Student: The target is the FAD assembly factor SdhE from Hyphomicrobiales, possibly just one domain of it: MTSSQANLETARKRLTWRASHRGTRELDLVVGGFVRARATAMTVGEIAELEELLELPDDLLQAWLTKSAAVPPEQDSALLQDLLSYRP

The starting binder is a nanobody: QVQLQESGGGLVQAGGSLRLSCAASGITSDILVMAWYRQTPGKQRERIAIIIVEVGAKYVDSVKGRFTISRDDAKNTMYLQMNSLIPEDTAVYYCNLKVLDGDSIDEFWGRGTQVTVSS

Predicted structure:
Amino acid sequence: MTSSQANLETARKRLTWRASHRGTRELDLVVGGFVRARATAMTVGEIAELEELLELPDDLLQAWLTKSAAVPPEQDSALLQDLLSYRP
Amino acid sequence: QVQLQESGGGLVQAGGSLRLSCAASGITSDILVMAWYRQTPGKQRERIAIIIVEVGAKYVDSVKGRFTISRDDAKNTMYLQMNSLIPEDTAVYYCNLKVLDGDSIDEFWGRGTQVTVSS
């Protein structure tokens, strides 16, 4: 395992932990489950994109998940749509 | 040690253009994110443009179509081209960098450059 590959593996593990520890059961299950399902196949771009998504306020993420607010087109992405459709 | 230095800010009339630069030094790790933020007094810092590695550029609605983020990897420099400026664009602009450094994602900020748009 190269140093770059070890760095990516560590980043995936840390992202998975952060996604699973949002502080509500619903977010932990949906966001954590989504990230865990992708963990072994995540590219560096997906890791970076998920890190940016996890910096958003949890109430905004929950509003998108429950469809009580629409995702602005400029914030939308294929990865976000996969997250929003994920069923734990 | 990673250091970021913004330049290119200043006073411009509404409708004008500015190009901000952010020179990065001390980069020894993979860059994941390059971003521009702005802040007006009394408000929280707002991310307005971002480049995510392998994904591309994204913008908030208030600047989309007017601002363009770009990078020059040979110079380790990112840019913000600001066109059709309005007084509401007046703020301190900060560049932001996230790098993958061993077992963490490290975040760095520039010191900021003032942009003032007069009507």
């Amino acid at each position: 395992m190269t140093s770059s590959q070890a760095n990516l593996e560590t980043a995936r593990k840390r992202l998975t932990w952060r996604a699973s520890h949002r502080g509500t059961r619903e977010l932990d299950l949906v966001v954590g489950g989504f990230v865990r399902a992708r963990a072994t196949a995540m590219t560096v771009g997906e890791i970076a994109e998920l890190e940016e998504l996890l910096e958003l306020p949890d109430d905004l993420l929950q509003a998108w998940l429950t469809k009580s607010a629409a995702v602005p087109p400029e914030q939308d992405s294929a990865l976000l749509q996969d997250l929003l459709s994920y069923r734990p | 040690q990673v250091q970021l230095q913004e330049s290119g800010g200043g006073l411009v009339q509404a409708g004008g253009s500015l190009r901000l630069s952010c020179a990065a030094s001390g980069i020894t790790s993979d860059i994941l994110v390059m971003a521009w933020y702005r802040q007006t007094p009394g408000k929280q810092r707002e991310r307005i443009a971002i480049i995510i590695v392998e994904v591309g550029a994204k913008y908030v609605d208030s600047v989309k179509g007017r601002f363009t983020i770009s990078r020059d990897d040979a110079k380790n420099t990112m840019y913000l081209q600001m066109n059709s400026l309005i007084p509401e664009d007046t703020a301190v602009y900060y560049c932001n960098l996230k790098v993958l450094d061993g077992d963490s994602i490290d975040e760095f900020w520039g010191r900021g450059t003032q942009v003032t748009v007069s009507s």

Where does it sit?

Tutor: On a mostly helical, acidic surface. The target's Glu49, Glu51, Glu52 and Glu55 lie near the small residues Val44, Gly45 and Ala48, with Asn7, Arg14 and Arg18 also in the site, along with the stretch from Glu74 to Ser77. Numbering is sequential along each chain, without an antibody scheme. Every structure and outcome here is computed, reflecting how a prediction model rates the interface, and none is measured. We compare each candidate with the best design so far, the reference.

Student: In the binder's CDR3, Lys98 forms a salt bridge with the target's Glu52. What does mutating lysine 98 to arginine do?

Tutor: Predicted binding is reduced. The candidate has no reliable pose, so contacts cannot tell us why, but keeping the charge is evidently not enough here.

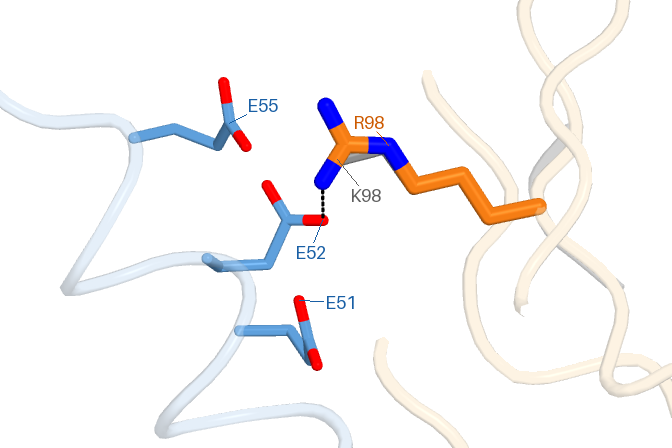
Lysine 98 to arginine near Glu51, Glu52 and Glu55, with the old side chain gray, the new one orange and target residues blue. Throughout, dashed lines are the polar contacts of just the one model drawn; the description keeps to bonds found in a majority of the models.

Student: Asp103, also in CDR3, rests against the target's Thr10 and makes a backbone hydrogen bond to Arg14. How about aspartate 103 to tyrosine?

Tutor: Predicted binding is essentially unchanged. Tyrosine still touches Thr10 but lacks the hydrogen bond, and the ring seems to bring no net benefit.

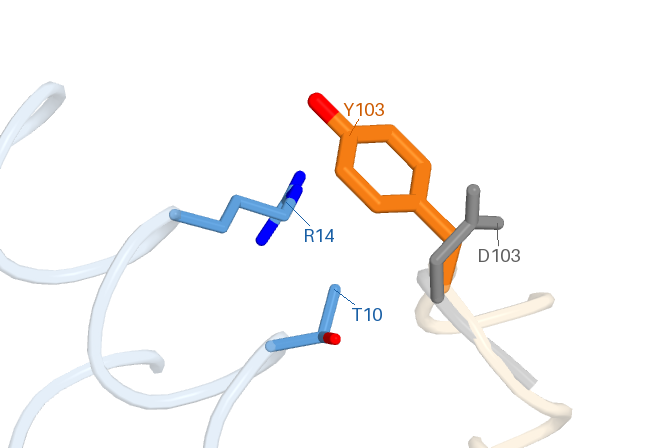
Aspartate 103 to tyrosine, with the target's Thr10 and Arg14.

Student: And aspartate 103 to glutamate, keeping the charge beside Thr10 and Arg14?

Tutor: Again the score is about level. The Thr10 contact stays, the hydrogen bond goes, and the binder's Val55 leaves the target's Gly45. Neither acidity nor extra length appears to matter much at 103.

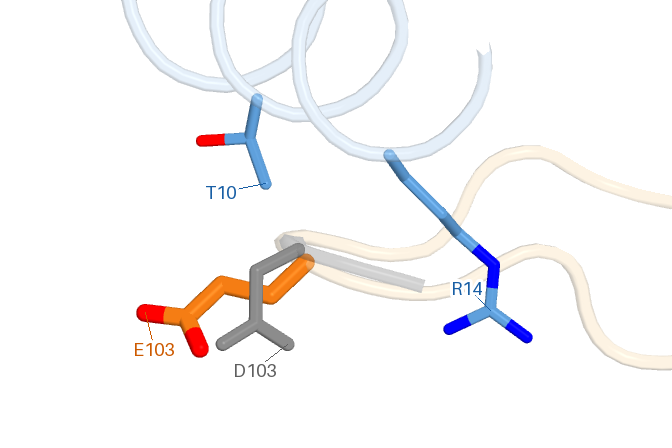
Aspartate 103 to glutamate, with the target's Thr10 and Arg14.

Student: Glu107 in CDR3 has no consistent contact with the target. What happens with glutamate 107 to arginine?

Tutor: Predicted binding is improved, and this becomes the reference. Arg107 forms a salt bridge with the target's Glu55. Reversing the charge probably suits an acidic surface by removing repulsion as well as adding attraction.

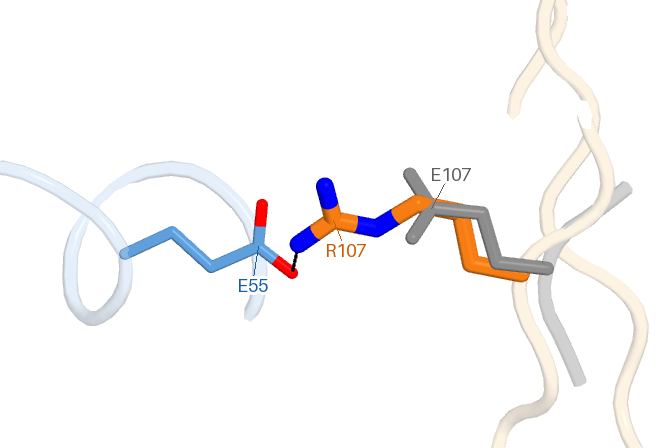
Glutamate 107 to arginine, with the target's Glu55.

Student: Nearby, the binder's Ile105 lies against the target's Glu51. What about isoleucine 105 to arginine?

Tutor: It is superior by the score and is carried forward. Arg105 itself holds no steady contact, but the binder's Lys98 now pairs with Glu51, though close to the like-charged Arg18, and its Glu54 gains a hydrogen bond to Thr43. The benefit may be indirect, through a shifted pose or a more positive loop.

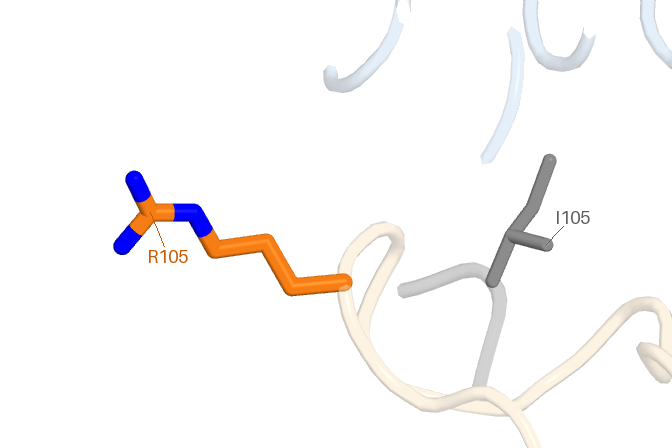
Isoleucine 105 to arginine, with the old binder laid onto the new pose and no target residue close enough to draw.

Student: Leu100 in CDR3 currently touches the target's Asn7 and Leu8. How does leucine 100 to phenylalanine fare?

Tutor: Predicted binding stays about the same, so leucine remains. The ring keeps both contacts and reaches Ala11, while the binder's Glu54 loses touch with Val44. This spot seems to tolerate a larger hydrophobic group without rewarding it.

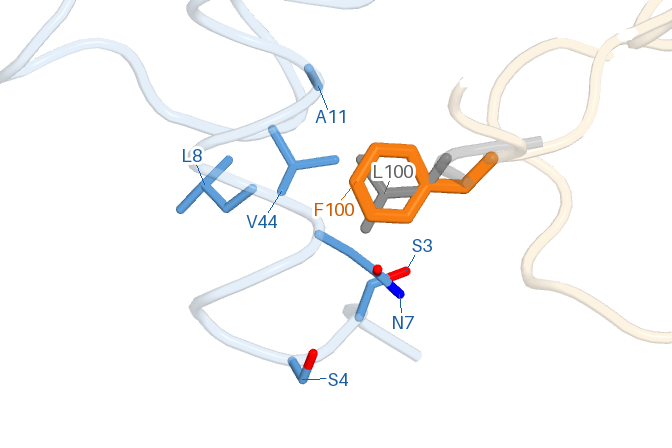
Leucine 100 to phenylalanine, with target residues including Asn7, Leu8 and Ala11.

Student: In CDR2, Val53 packs against the target's Val44. What of valine 53 to arginine?

Tutor: Predicted binding is sharply reduced. Arginine still touches Val44, but the neighbouring Glu54 loses its hold on both Thr43 and Val44. A long, charged side chain probably fits this nonpolar spot poorly and unsettles the loop.

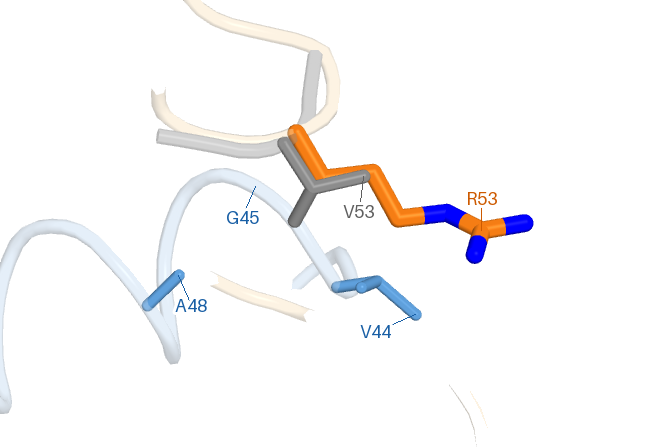
Valine 53 to arginine, with the target's Val44, Gly45 and Ala48.

Student: Tyr59 in CDR2 only grazes the target's Glu74. Suppose we change tyrosine 59 to arginine?

Tutor: That candidate is far inferior by the score, and its placement is uncertain. So faint a contact does not explain the loss. The tyrosine may support the nanobody's own structure.

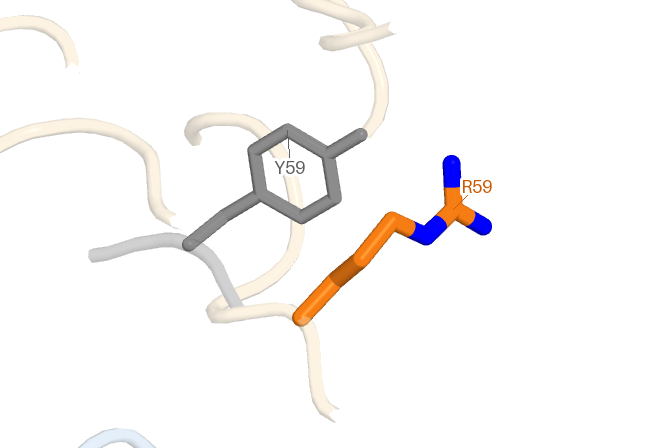
Tyrosine 59 to arginine, with the variant laid onto the earlier design's pose and no target residue close enough to draw.

Student: Ile50 in CDR2 sits against the target's Glu52. What does isoleucine 50 to aspartate give?

Tutor: A large reduction in predicted binding. Asp50 puts a negative charge beside Glu52, and the binder's Lys58 loses its salt bridge with Glu49 and its hydrogen bond to the Asp76 backbone. The binder's Ile52 gains contact with Glu52, but repulsion and the loss of Ile50's packing likely outweigh that.

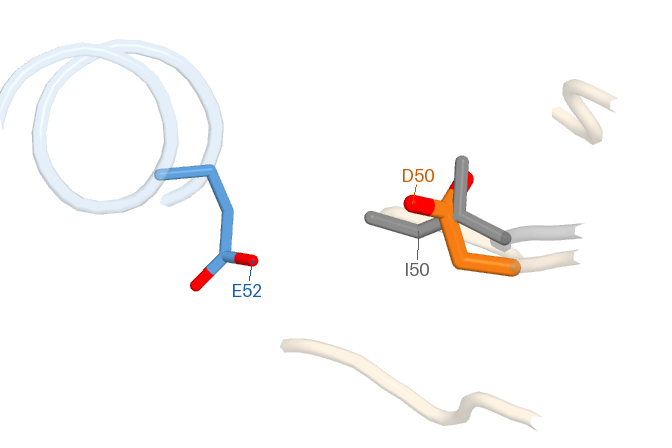
Isoleucine 50 to aspartate, with the target's Glu52.

Student: The binder's Ile52 covers the target's Ala48 and Glu49. And isoleucine 52 to histidine?

Tutor: Predicted binding is greatly reduced, with no trustworthy pose to inspect. Possibly a flat, polar ring cannot replace a branched hydrophobic group against this helix.

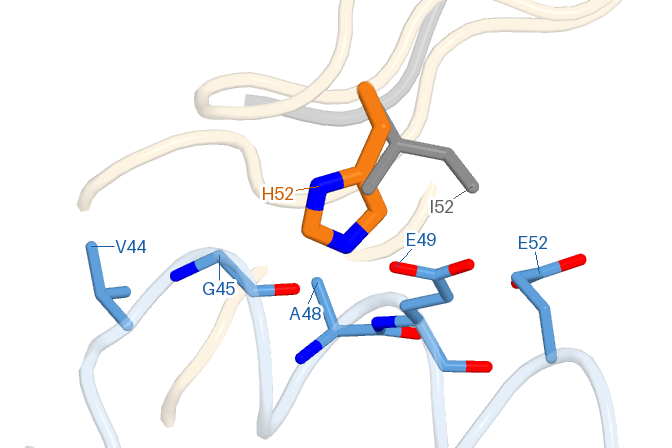
Isoleucine 52 to histidine, laid onto the earlier design's pose, with target residues including Ala48, Glu49 and Glu52.

Student: In the present reference, Lys98 pairs with the target's Glu51 and lies near Arg18. What does lysine 98 to arginine do here?

Tutor: This time predicted binding is roughly unchanged, and lysine stays. Arg98 leans on Glu51 and forms salt bridges with Glu52 and Glu55, still close to Arg18. The new pairings may simply offset the lost one with Glu51.

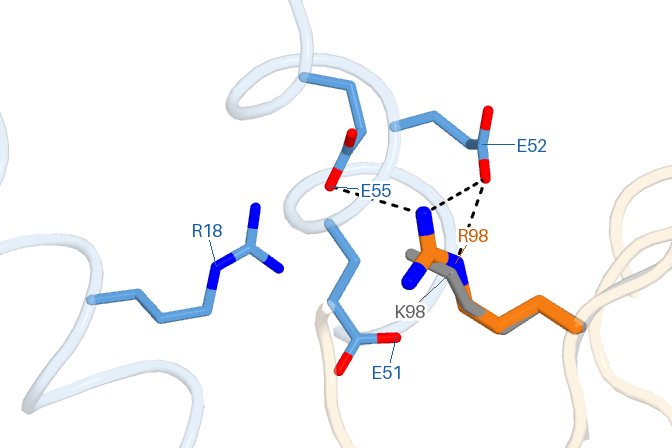
Lysine 98 to arginine, with the target's Arg18, Glu51, Glu52 and Glu55.

Student: The binder's Asp103 now only brushes the target's Arg14. How about aspartate 103 to glycine?

Tutor: Predicted binding is improved, making this the reference. Gly103 forms a backbone hydrogen bond to Arg14. Since tyrosine and glutamate made little difference earlier, the side chain may be dispensable, and glycine's flexibility may help the backbone settle.

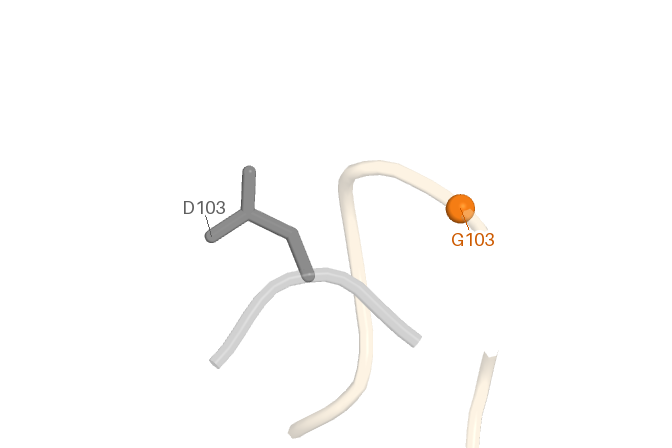
Aspartate 103 to glycine, with the old binder laid onto the new pose and no target residue close enough to draw.

Student: The binder's Arg107 currently pairs with the target's Glu52. What happens with arginine 107 to serine?

Tutor: It is inferior by the score. Serine makes no lasting contact, and Lys98 shifts from Glu51 to Glu52 and Glu55. Serine is uncharged, so this suggests arginine contributes attraction of its own, beyond removing the original glutamate.

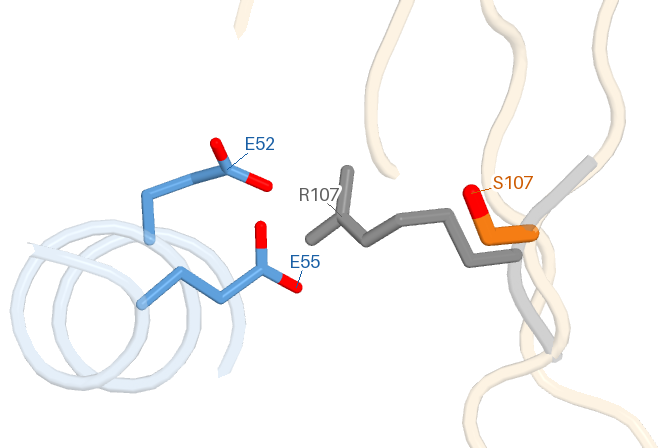
Arginine 107 to serine, with the target's Glu52 and Glu55.

Student: With Gly103 in place, Lys98 both touches and pairs with the target's Glu51. What does lysine 98 to arginine do in this setting?

Tutor: Now predicted binding is improved, and the mutation is kept. Arg98 forms salt bridges with Glu51, Glu52 and Glu55 and hydrogen bonds to the Glu51 backbone, though it is near Arg18. Elsewhere, the binder's Arg47 gains a hydrogen bond to Gln75, Asp106 meets Arg14 and Arg107 packs against Glu55, while Lys58 lets go of Glu49. Arginine's broad charged group can span several acids, but apparently pays off only when the surrounding loop positions it well.

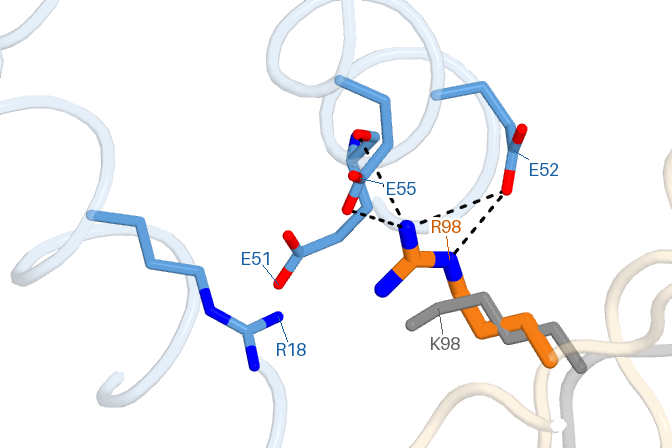
Lysine 98 to arginine, with the target's Arg18, Glu51, Glu52 and Glu55.

Student: Ile50 still sits against the target's Glu52. What about isoleucine 50 to tyrosine?

Tutor: Predicted binding is strongly reduced. Tyrosine leaves Glu52 and just skims Glu74. The binder's Leu100 and Asp101 gain contacts with Leu8 and Arg14, but Leu32 leaves Val44 and the hydrogen bonds to Gln75 and Thr43 disappear. The ring is probably too bulky. Together with the aspartate result, this suggests a need for isoleucine's size and nonpolar character.

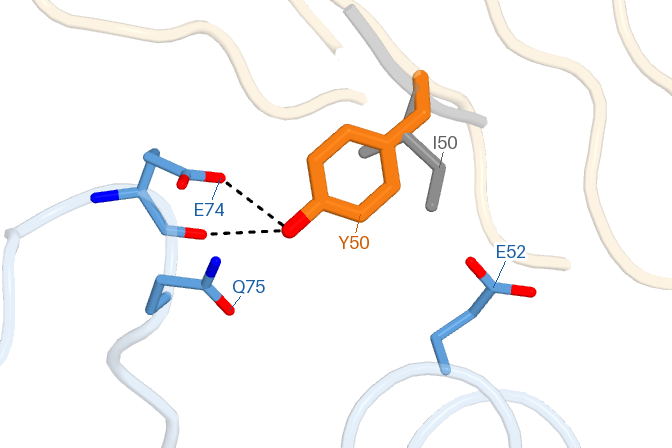
Isoleucine 50 to tyrosine, with the target's Glu52, Glu74 and Gln75.

Student: Val53 still rests on the target's Val44. How does valine 53 to serine fare?

Tutor: By the score it is far inferior. Serine hardly reaches Val44 and Gly45. The binder's Val55 and Leu100 pick up contacts, but Glu54 loses Thr43 and Gly45, and Arg47 loses Gln75. Since both a small polar residue and a long charged one do badly, valine's compact hydrophobic fit is likely what counts.

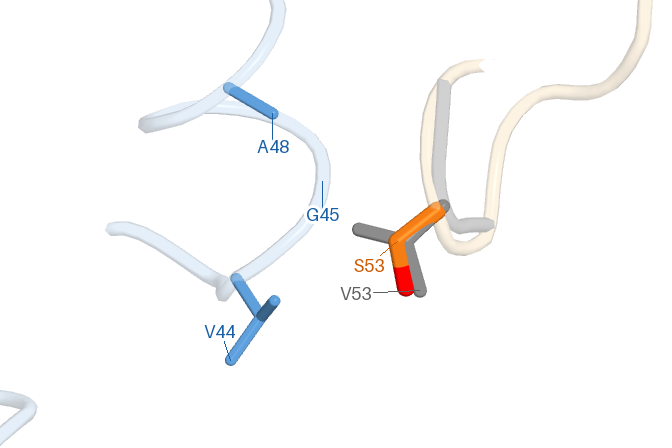
Valine 53 to serine, with the target's Val44, Gly45 and Ala48.

Student: Which design comes out best overall?

Tutor: The one with Arg98, Gly103, Arg105 and Arg107, all in CDR3. Its predicted binding is greatly improved over the start, and its interface is modelled with confidence: QVQLQESGGGLVQAGGSLRLSCAASGITSDILVMAWYRQTPGKQRERIAIIIVEVGAKYVDSVKGRFTISRDDAKNTMYLQMNSLIPEDTAVYYCNLRVLDGGSRDRFWGRGTQVTVSS

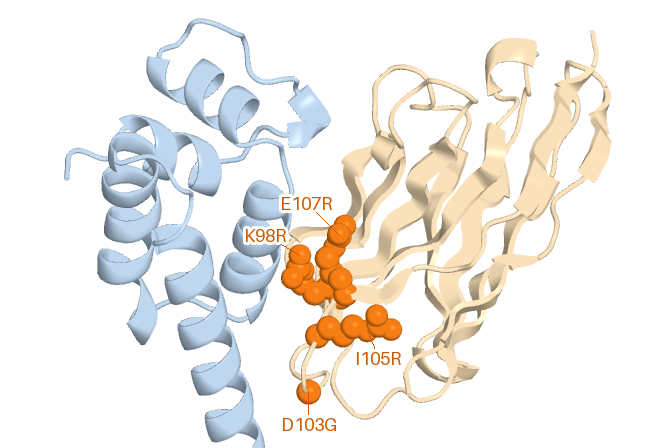
The whole final complex, with the target pale blue, the binder pale orange and the side chains that differ from the start as orange spheres.

Student: So what does this target want from a binder?

Tutor: The predictions favor positive charge facing its Glu51, Glu52 and Glu55, supplied by the binder's Arg98 and Arg107 and the framework's Arg47. Arginine at 98 helps only with the other CDR3 mutations present. Arginine is also preferred at 105, apparently indirectly, and glycine at 103, where the backbone meets Arg14. The binder's Asp106 pairs with the target's Arg14 and Arg18, while position 100 accepts leucine or phenylalanine.

In CDR2, they favor branched hydrophobic side chains: Ile50 against the target's Glu52, Ile52 over Ala48 and Glu49, and Val53 against Val44, with the binder's Glu54 hydrogen bonding to Thr43 and the Gly45 backbone. They argue against an acid or a bulky ring at 50, polar or charged replacements at 52 and 53, and an acid or a short neutral residue at 107. Nor does an acidic target welcome arginine everywhere, as Tyr59 is best left in place.